# Mutating an antibody Fv against Mini-ribonuclease 3

The target was Mini-ribonuclease 3 from Cyanophyceae, possibly a single domain of it.

Target sequence: MTLSDTQLRSLSPLALAYIGDAVYELFVRSCYLVPPQRVQAYHRQVVSQVRAEQQAHYLELLRPHLTQAEEEITRRGRNAAPKRRQRAQPADYQQATALEALMGYLYLTDSQRLVEVLSYLPLNEEAP

Starting Fv: VH: EVQLQESGPSLVKPSQTLSLTCSVTGDSNKKSLRSWIRKFPGNKLEYMGYIFPPILTNYHPSLKSRISITRDTSKNQYYLQLNSVTTEDTATYYCASNALAVWGAGTTVTVSS VL: DIVLTQSPATLSVTPGDSVSLSCRASQSIKDKVHWYQQKSHESPRLLIKYTTTLMSGIPSRFSGSGSGTDFTLSINSVETEDFGMYFCQQSSSSPQTFGGGTKLEIK

The two are predicted to dock like this:
Amino acid sequence: MTLSDTQLRSLSPLALAYIGDAVYELFVRSCYLVPPQRVQAYHRQVVSQVRAEQQAHYLELLRPHLTQAEEEITRRGRNAAPKRRQRAQPADYQQATALEALMGYLYLTDSQRLVEVLSYLPLNEEAP
Amino acid sequence: EVQLQESGPSLVKPSQTLSLTCSVTGDSNKKSLRSWIRKFPGNKLEYMGYIFPPILTNYHPSLKSRISITRDTSKNQYYLQLNSVTTEDTATYYCASNALAVWGAGTTVTVSS
Amino acid sequence: DIVLTQSPATLSVTPGDSVSLSCRASQSIKDKVHWYQQKSHESPRLLIKYTTTLMSGIPSRFSGSGSGTDFTLSINSVETEDFGMYFCQQSSSSPQTFGGGTKLEIK
Repeated sequence: MTLSDTQLRSLSPLALAYIGDAVYELFVRSCYLVPPQRVQAYHRQVVSQVRAEQQAHYLELLRPHLTQAEEEITRRGRNAAPKRRQRAQPADYQQATALEALMGYLYLTDSQRLVEVLSYLPLNEEAP
Repeated sequence: EVQLQESGPSLVKPSQTLSLTCSVTGDSNKKSLRSWIRKFPGNKLEYMGYIFPPILTNYHPSLKSRISITRDTSKNQYYLQLNSVTTEDTATYYCASNALAVWGAGTTVTVSS
Repeated sequence: DIVLTQSPATLSVTPGDSVSLSCRASQSIKDKVHWYQQKSHESPRLLIKYTTTLMSGIPSRFSGSGSGTDFTLSINSVETEDFGMYFCQQSSSSPQTFGGGTKLEIK
């Protein structure tokens, strides 16, 4: 999917994170789909990769690989998270929102770069 | 250190299928992005395609009808199959990983009668 | 397909010279250009990603610049191990494509 520059600029960081959540989840589920396993085991592997603390860790692993534009998107996603002083929020949710905004942004603008960025994530290192 | 090594025939007859194997060592991410690139006589490079995540593929449009890239994660190997070859497929074939940051040594394949 | 045109085709220099290698795209590729070195009988080696990002282990005498359609790989004070082929590659549009290369050779 390719949006015009005007359409892209009209999307909020939270909208990017919302679609990016789905993009990231689909990727994780694809990684554990084969070989077939019982659905409970499959679910546990996916949950371990989509929880906020894991996403925060993955964003830090990605930072050396990100372009300036991609860093800007992560910063916008982080800043869009609820303010800490009004409500206690884990820093991990802010970073997870940043990762998801990045995934949404790449999904909409550069699918080849999305694949490259996802390829840096060490999902197989989370095995038993 | 991630290392890649191509193996397969050095000579293939026209109309046959070219089959190559890339063996990967030193990479704990067995579902990582894996690519095939070829270099023609005259120093022309062509990105043939990739497999990522484990079963999603992307192929150069000119090759799509005759190329297949597959993997076997239990062996940490991935494969190139190119059907119906002609002399124009004569090239050095490279496997690569990590978005082309790591390359194999390359294997030269000649397509000739 | 996006065509990448590299110039010059051949560049003959003496060790110690500083050089610039050009890569021009047939349409905008933003900053999605990557540079590779290939020496005789070796596989390609990634030098620079995304126009300017120097890969780990690559000497600081290598640098990249440009945007849009015009990109440059610069080598400050060429060393004897730098002679060989240099390729640019774009990842902005499918299919990904390479330039035709510049041969850097000793004068």

All structures and binding changes here were computed, not measured. Antibody residues carry H: (heavy chain) or L: (light chain) and are numbered sequentially along each chain; target residues have no prefix.

The starting design sat across two target helices. In CDR-H2, H:Phe52 lay against Phe27, Val115, Leu118 and Ser119, with H:Tyr50 beside it on Val115. CDR-H1 hydrogen-bonded to Glu125 and the backbones of Cys31 and Leu121. The light chain supplied salt bridges, L:Lys32 to Asp110 and L:Lys49 to Glu116.

## 1. H:Phe52Leu + H:Pro54Ala

For this mutant, predicted binding was lower than for the starting design, which remained the working design. H:Leu52 kept Phe27 and Val115 but lost Leu118 and Ser119, while H:Ala54 touched Ser30 instead of Cys31. Shrinking both side chains may have left the surface poorly covered.

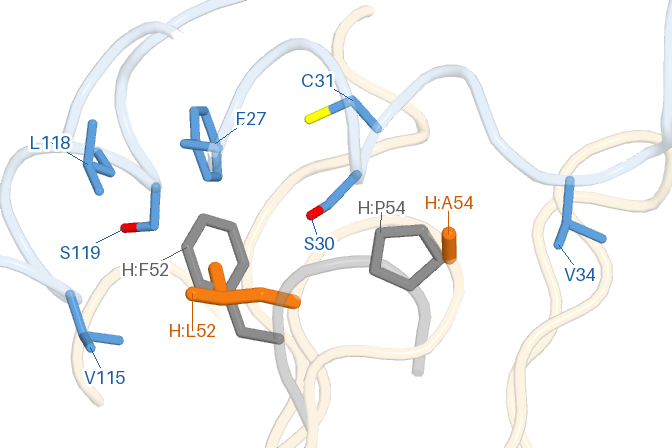
H:Phe52Leu + H:Pro54Ala near Phe27, Cys31 and Val115, with old side chains gray, new ones orange and target residues blue. The close-ups each come from a single predicted structure, whose polar contacts are dashed; the text follows the consensus of the predictions, so the two can differ.

## 2. H:Lys31Phe + L:Ser94Ile

According to the prediction, this mutant bound about as well as the working design, and it was not kept. In CDR-H1, H:Phe31 traded a backbone hydrogen bond with Cys31 and contact with Asn124 for packing against Cys31, perhaps an even exchange. L:Ile94, like the serine, only grazed Gln112.

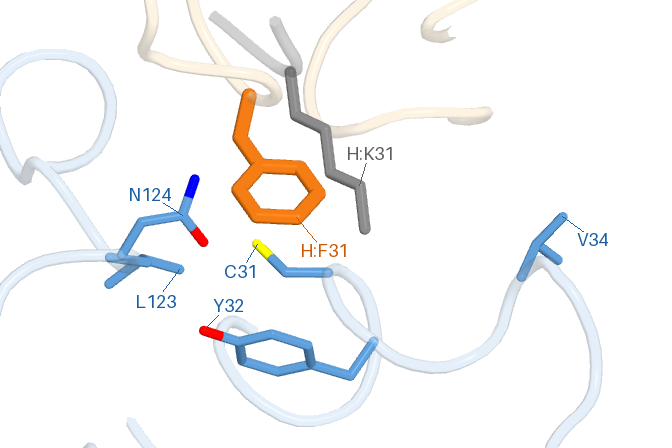
H:Lys31Phe near Cys31, Tyr32 and Asn124.

## 3. H:Phe52Trp + H:Pro53Leu

The call for this pair was that binding went down, so it was dropped. Both larger residues kept their predecessors' partners, but H:Tyr50 lost Val115 and H:Pro54 lost Cys31. The added bulk may have lifted these neighbors away.

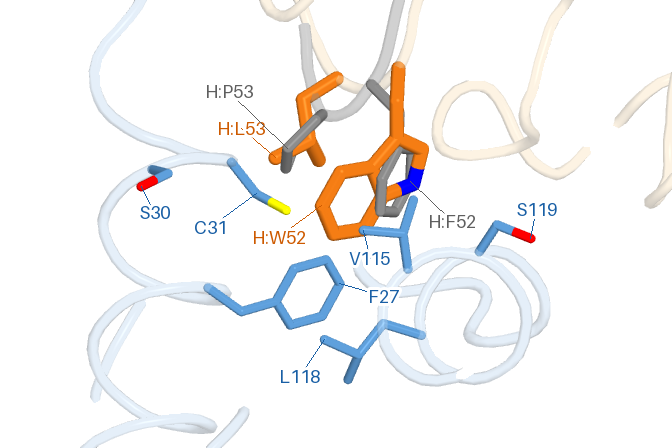
H:Phe52Trp + H:Pro53Leu near Phe27, Cys31 and Val115.

## 4. H:Phe52Leu + H:Pro53Gly

Here predicted binding was higher, and the mutant became the working design. This time H:Leu52 held all the phenylalanine's partners. H:Gly53 gave up proline's packing on Phe27 and Cys31, but H:Pro54 reached Val34, and H:Ile55 and H:Leu56 settled on Ser30. Glycine's flexibility plausibly let the loop reseat. Since the same leucine fared worse in mutant 1, its surroundings seemed to matter.

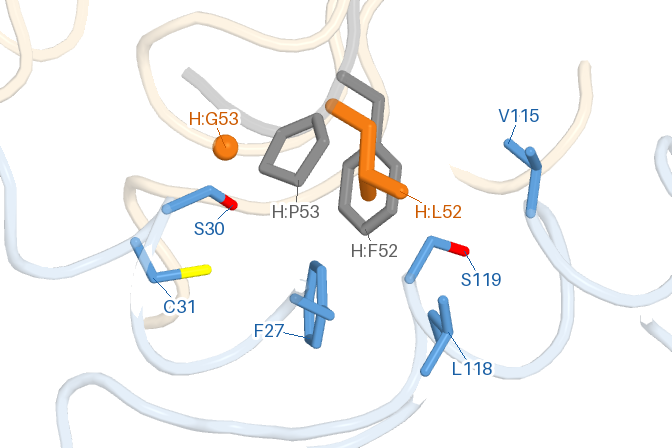
H:Phe52Leu + H:Pro53Gly near Phe27, Ser30 and Val115.

## 5. H:Gly53Asp + L:Tyr50Gly

The prediction had this mutant binding far worse, with no reliable pose, and it was discarded. L:Tyr50, in CDR-L2, had rested on Arg113 and hydrogen-bonded to Glu116, which a glycine's lone hydrogen cannot replace. Aspartate also brought charge near a greasy patch. Either could have been responsible.

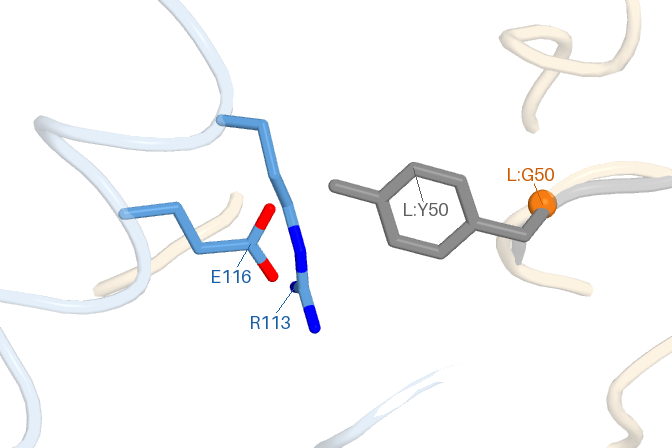
L:Tyr50Gly overlaid on the earlier design's pose, near Arg113 and Glu116.

## 6. H:Lys31Phe + H:Leu56Ile

The computed call was that binding went up, and both mutations were carried forward. H:Phe31 again gave up the hydrogen bond to Cys31, but now packed against Cys31, Tyr32 and Leu123, a hydrophobic cluster suited to an aromatic ring. H:Ile56 added Phe27 to its Ser30 contact. The reshaped CDR-H2 may explain why the ring reached further than in mutant 2.

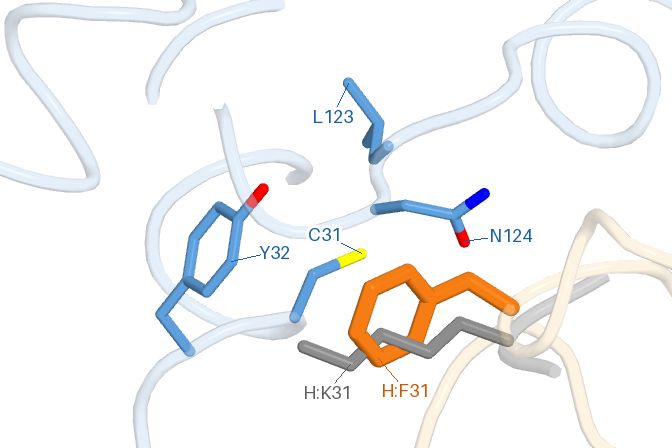
H:Lys31Phe near Cys31, Tyr32 and Leu123.

## 7. H:Tyr50Ile + L:Ser91Tyr

For this mutant, expected binding was much lower, and the working design stood. No dependable pose emerged. Isoleucine removed the ring covering Val115, while tyrosine put bulk in CDR-L3 where a serine had just brushed Gln112. Lost packing or crowding could each account for the result.

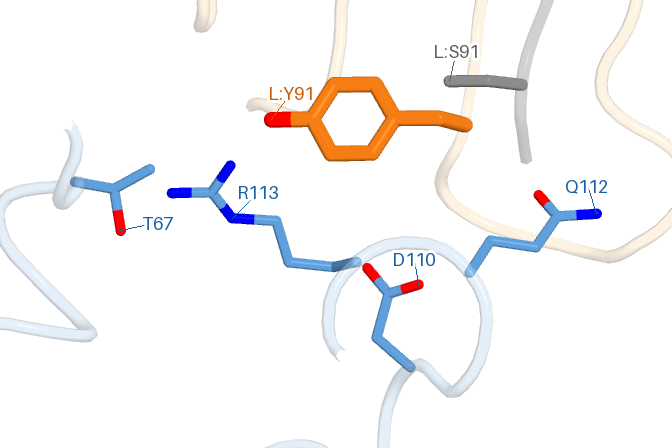
L:Ser91Tyr near Asp110, Gln112 and Arg113.

## 8. H:Phe31Ile + H:Ile56Leu

According to the prediction, this mutant bound worse, so it was set aside. H:Ile31 kept Cys31 and Leu123 but swapped Tyr32 for Phe27. H:Leu56 retained the isoleucine's partners, while H:Leu52 lost Leu118. A short, branched side chain may be a poor substitute for the ring against Tyr32.

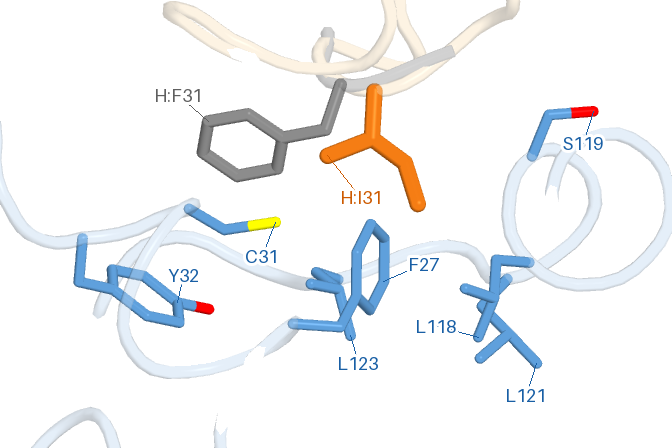
H:Phe31Ile near Phe27, Tyr32 and Leu123.

## 9. H:Pro54Ala + L:Ser94Ile

The modelled call was that binding rose, making this the working design. H:Ala54 kept Cys31 but released Ser30 and Val34, and L:Ile94 now packed properly against Gln112. That new packing, or a looser CDR-H2, may have helped. Neither mutation had been part of a gain in its earlier setting.

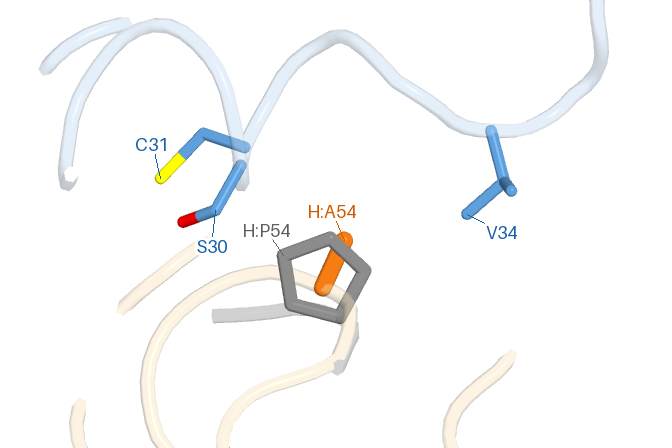
H:Pro54Ala near Ser30, Cys31 and Val34.

## 10. H:Lys30Phe + H:Gly53Lys

For this pair, predicted binding fell steeply, and neither mutation was kept. The complex could not be placed with confidence. H:Lys30 had lain against Asn124, and H:Gly53 had skimmed Phe27 and Cys31. As in mutant 5, a charged side chain may have fitted badly at the glycine's site.

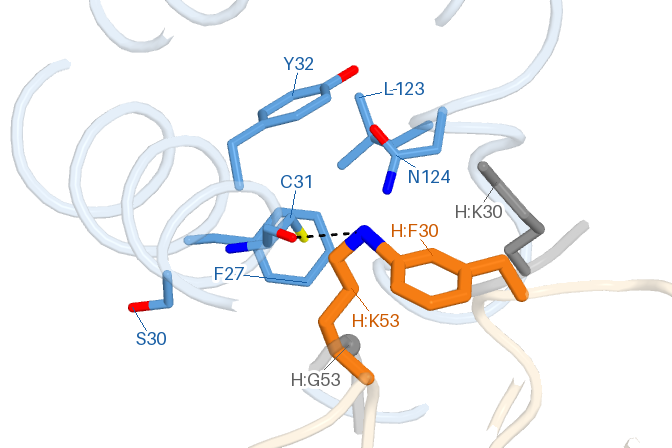
H:Lys30Phe + H:Gly53Lys near Phe27, Cys31 and Asn124.

## 11. H:Lys30His + H:Leu52Ile

The prediction put this mutant far below the working design, which stayed. H:His30 scarcely reached Asn124, H:Ile52 lost Leu118, and H:Ala54 and H:Ile55 came off Cys31 and Ser30. Branching closer to the backbone may have shifted CDR-H2, though these modest changes do not fully explain the drop.

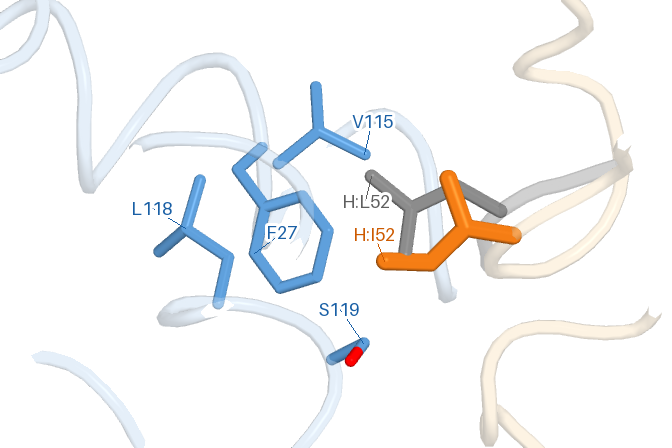
H:Leu52Ile near Phe27, Val115 and Leu118.

## 12. H:Asn29Val + H:Ala54Phe

The computed call was that binding went sharply down, without a trustworthy pose, and the pair was rejected. H:Asn29 had hydrogen-bonded to the backbones of Ser119 and Leu121, which valine's side chain cannot do. Phenylalanine may also have been too large for alanine's place against Cys31.

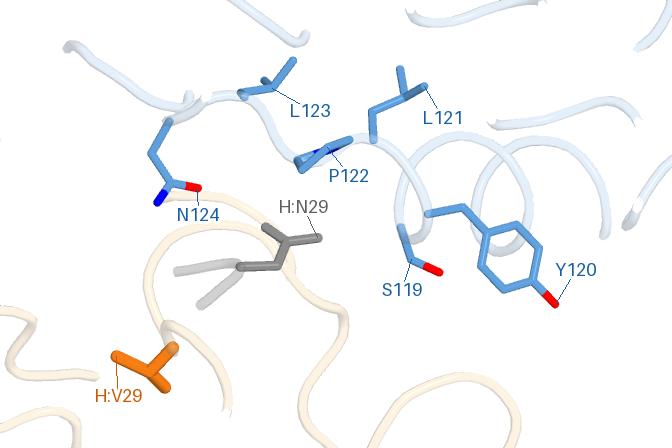
H:Asn29Val overlaid on the earlier design's pose, near Ser119, Leu121 and Pro122.

## 13. H:Ser32Ile + H:Tyr50Arg

For this mutant, expected binding was far lower, so the working design was unchanged. The pose was again uncertain. Arginine brought charge to hydrophobic Val115, and isoleucine added bulk where serine had only brushed Ser119; either might have disturbed the fit.

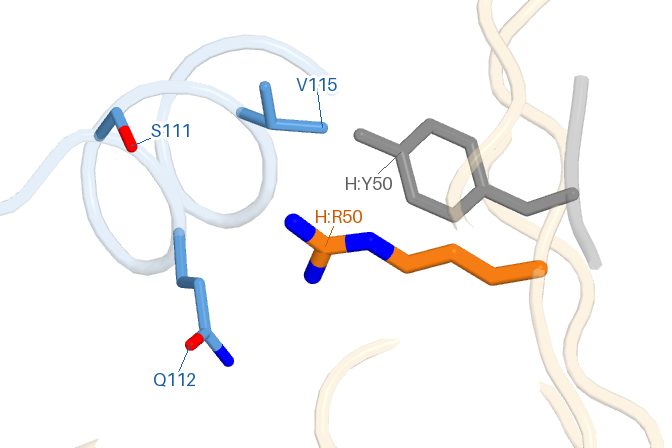
H:Tyr50Arg near Gln112 and Val115.

## 14. H:Phe31Val + H:Leu33Tyr

According to the prediction, this mutant bound much worse, and it was dropped. H:Val31 exchanged Tyr32 for Phe27, as isoleucine had, while H:Tyr33 touched only Val115 despite its size. H:Ser28 lost its backbone hydrogen bond to Asn124, and H:Ala54 left Cys31, suggesting that the loops sat less snugly.

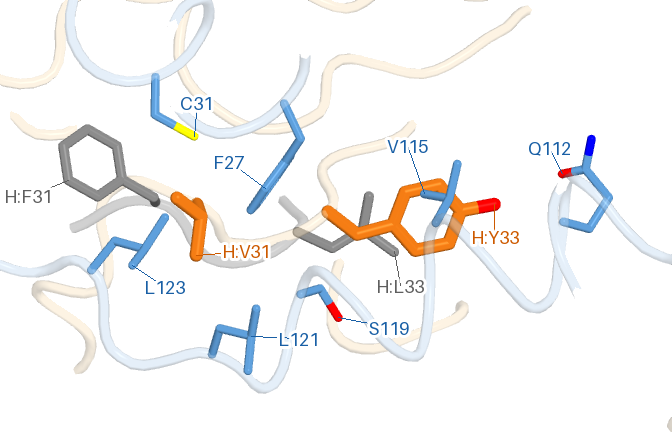
H:Phe31Val + H:Leu33Tyr near Phe27, Cys31 and Val115.

## 15. H:Ser28Ile + H:Ser32Gly + H:Leu33Ser

The modelled call was that binding went up, and this became the working design. H:Ser33 traded leucine's Val115 packing for a backbone hydrogen bond with Ser119, which H:Gly32 still only grazed. In CDR-H3, H:Asn98 newly packed on Glu116 and Ser119 and hydrogen-bonded to the Glu116 backbone.

Smaller side chains probably let the helix approach more closely. That apparently outweighed the losses: the hydrogen bonds from position H:28 to Asn124 and from H:Asn29 to Leu121, and the packing of H:Lys30 on Asn124 and H:Leu52 on Leu118.

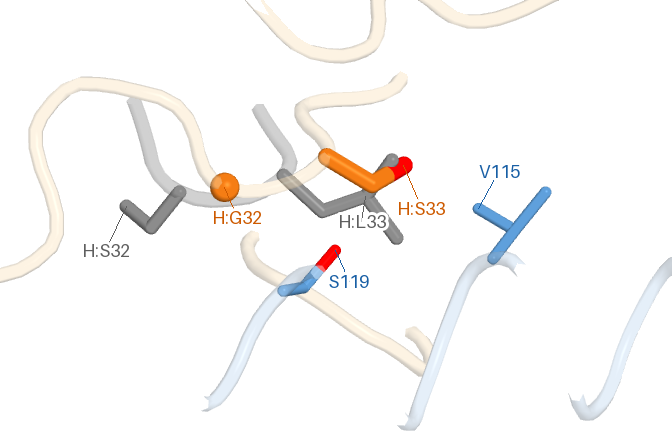
H:Ser32Gly + H:Leu33Ser near Val115 and Ser119.

## 16. H:Phe31Ile + H:Tyr50Phe

For this pair, predicted binding was far lower, with no credible pose, and it was not adopted. Isoleucine removed the ring lying against Cys31, Tyr32 and Leu123. H:Phe50 lacked only a hydroxyl, and the tyrosine's packing on Val115 gives no clear reason why that should matter.

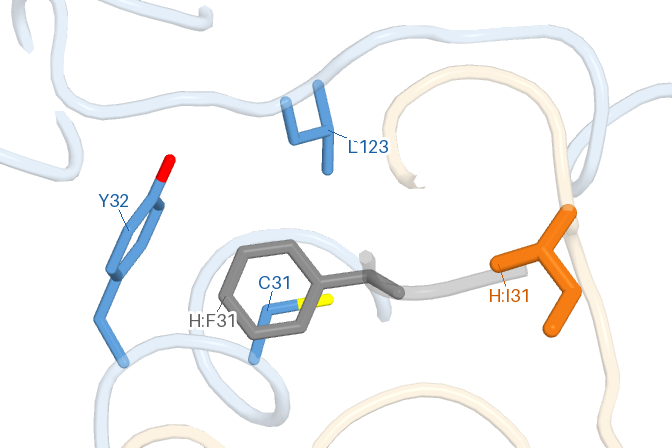
H:Phe31Ile overlaid on the earlier design's pose, near Cys31, Tyr32 and Leu123.

## What the predictions favor

The best design was mutant 15, which combined the mutations of mutants 4, 6, 9 and 15. It had a confidently modelled interface and was predicted to bind far better than the start.

Final Fv: VH: EVQLQESGPSLVKPSQTLSLTCSVTGDINKFGSRSWIRKFPGNKLEYMGYILGAIITNYHPSLKSRISITRDTSKNQYYLQLNSVTTEDTATYYCASNALAVWGAGTTVTVSS VL: DIVLTQSPATLSVTPGDSVSLSCRASQSIKDKVHWYQQKSHESPRLLIKYTTTLMSGIPSRFSGSGSGTDFTLSINSVETEDFGMYFCQQSSSIPQTFGGGTKLEIK

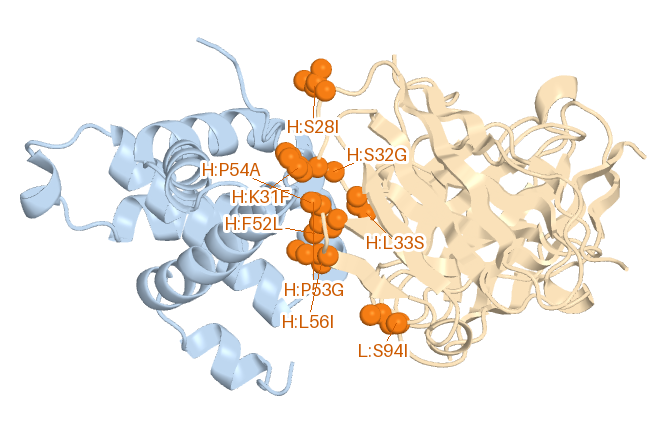
The final complex, with the target pale blue, the binder pale orange and side chains that differ from the start as orange spheres.

Mutations always came in groups, so preferences at single positions are inferences. The predictions favor hydrophobic cover: phenylalanine at H:31 against Cys31, Tyr32 and Leu123, tyrosine at H:50 on Val115, leucine at H:52 on Phe27 and Val115, and isoleucines at H:55 and H:56 along Ser30. They favor small residues around these, with glycine at H:32 and H:53, serine at H:33 and alanine at H:54.

Polar contacts complete the interface. H:Asn29 and H:Ser33 bond with Ser119; H:Asn98, L:Lys49 and L:Tyr50 converge on Glu116; and L:Lys32 pairs with Asp110, although the two lysines were never varied.

Changes to avoid, judging by the predictions, are short branched residues at H:31, bulk at H:32, H:33 or H:54, bulk or charge at H:53, and replacement of H:Asn29 or either Tyr50.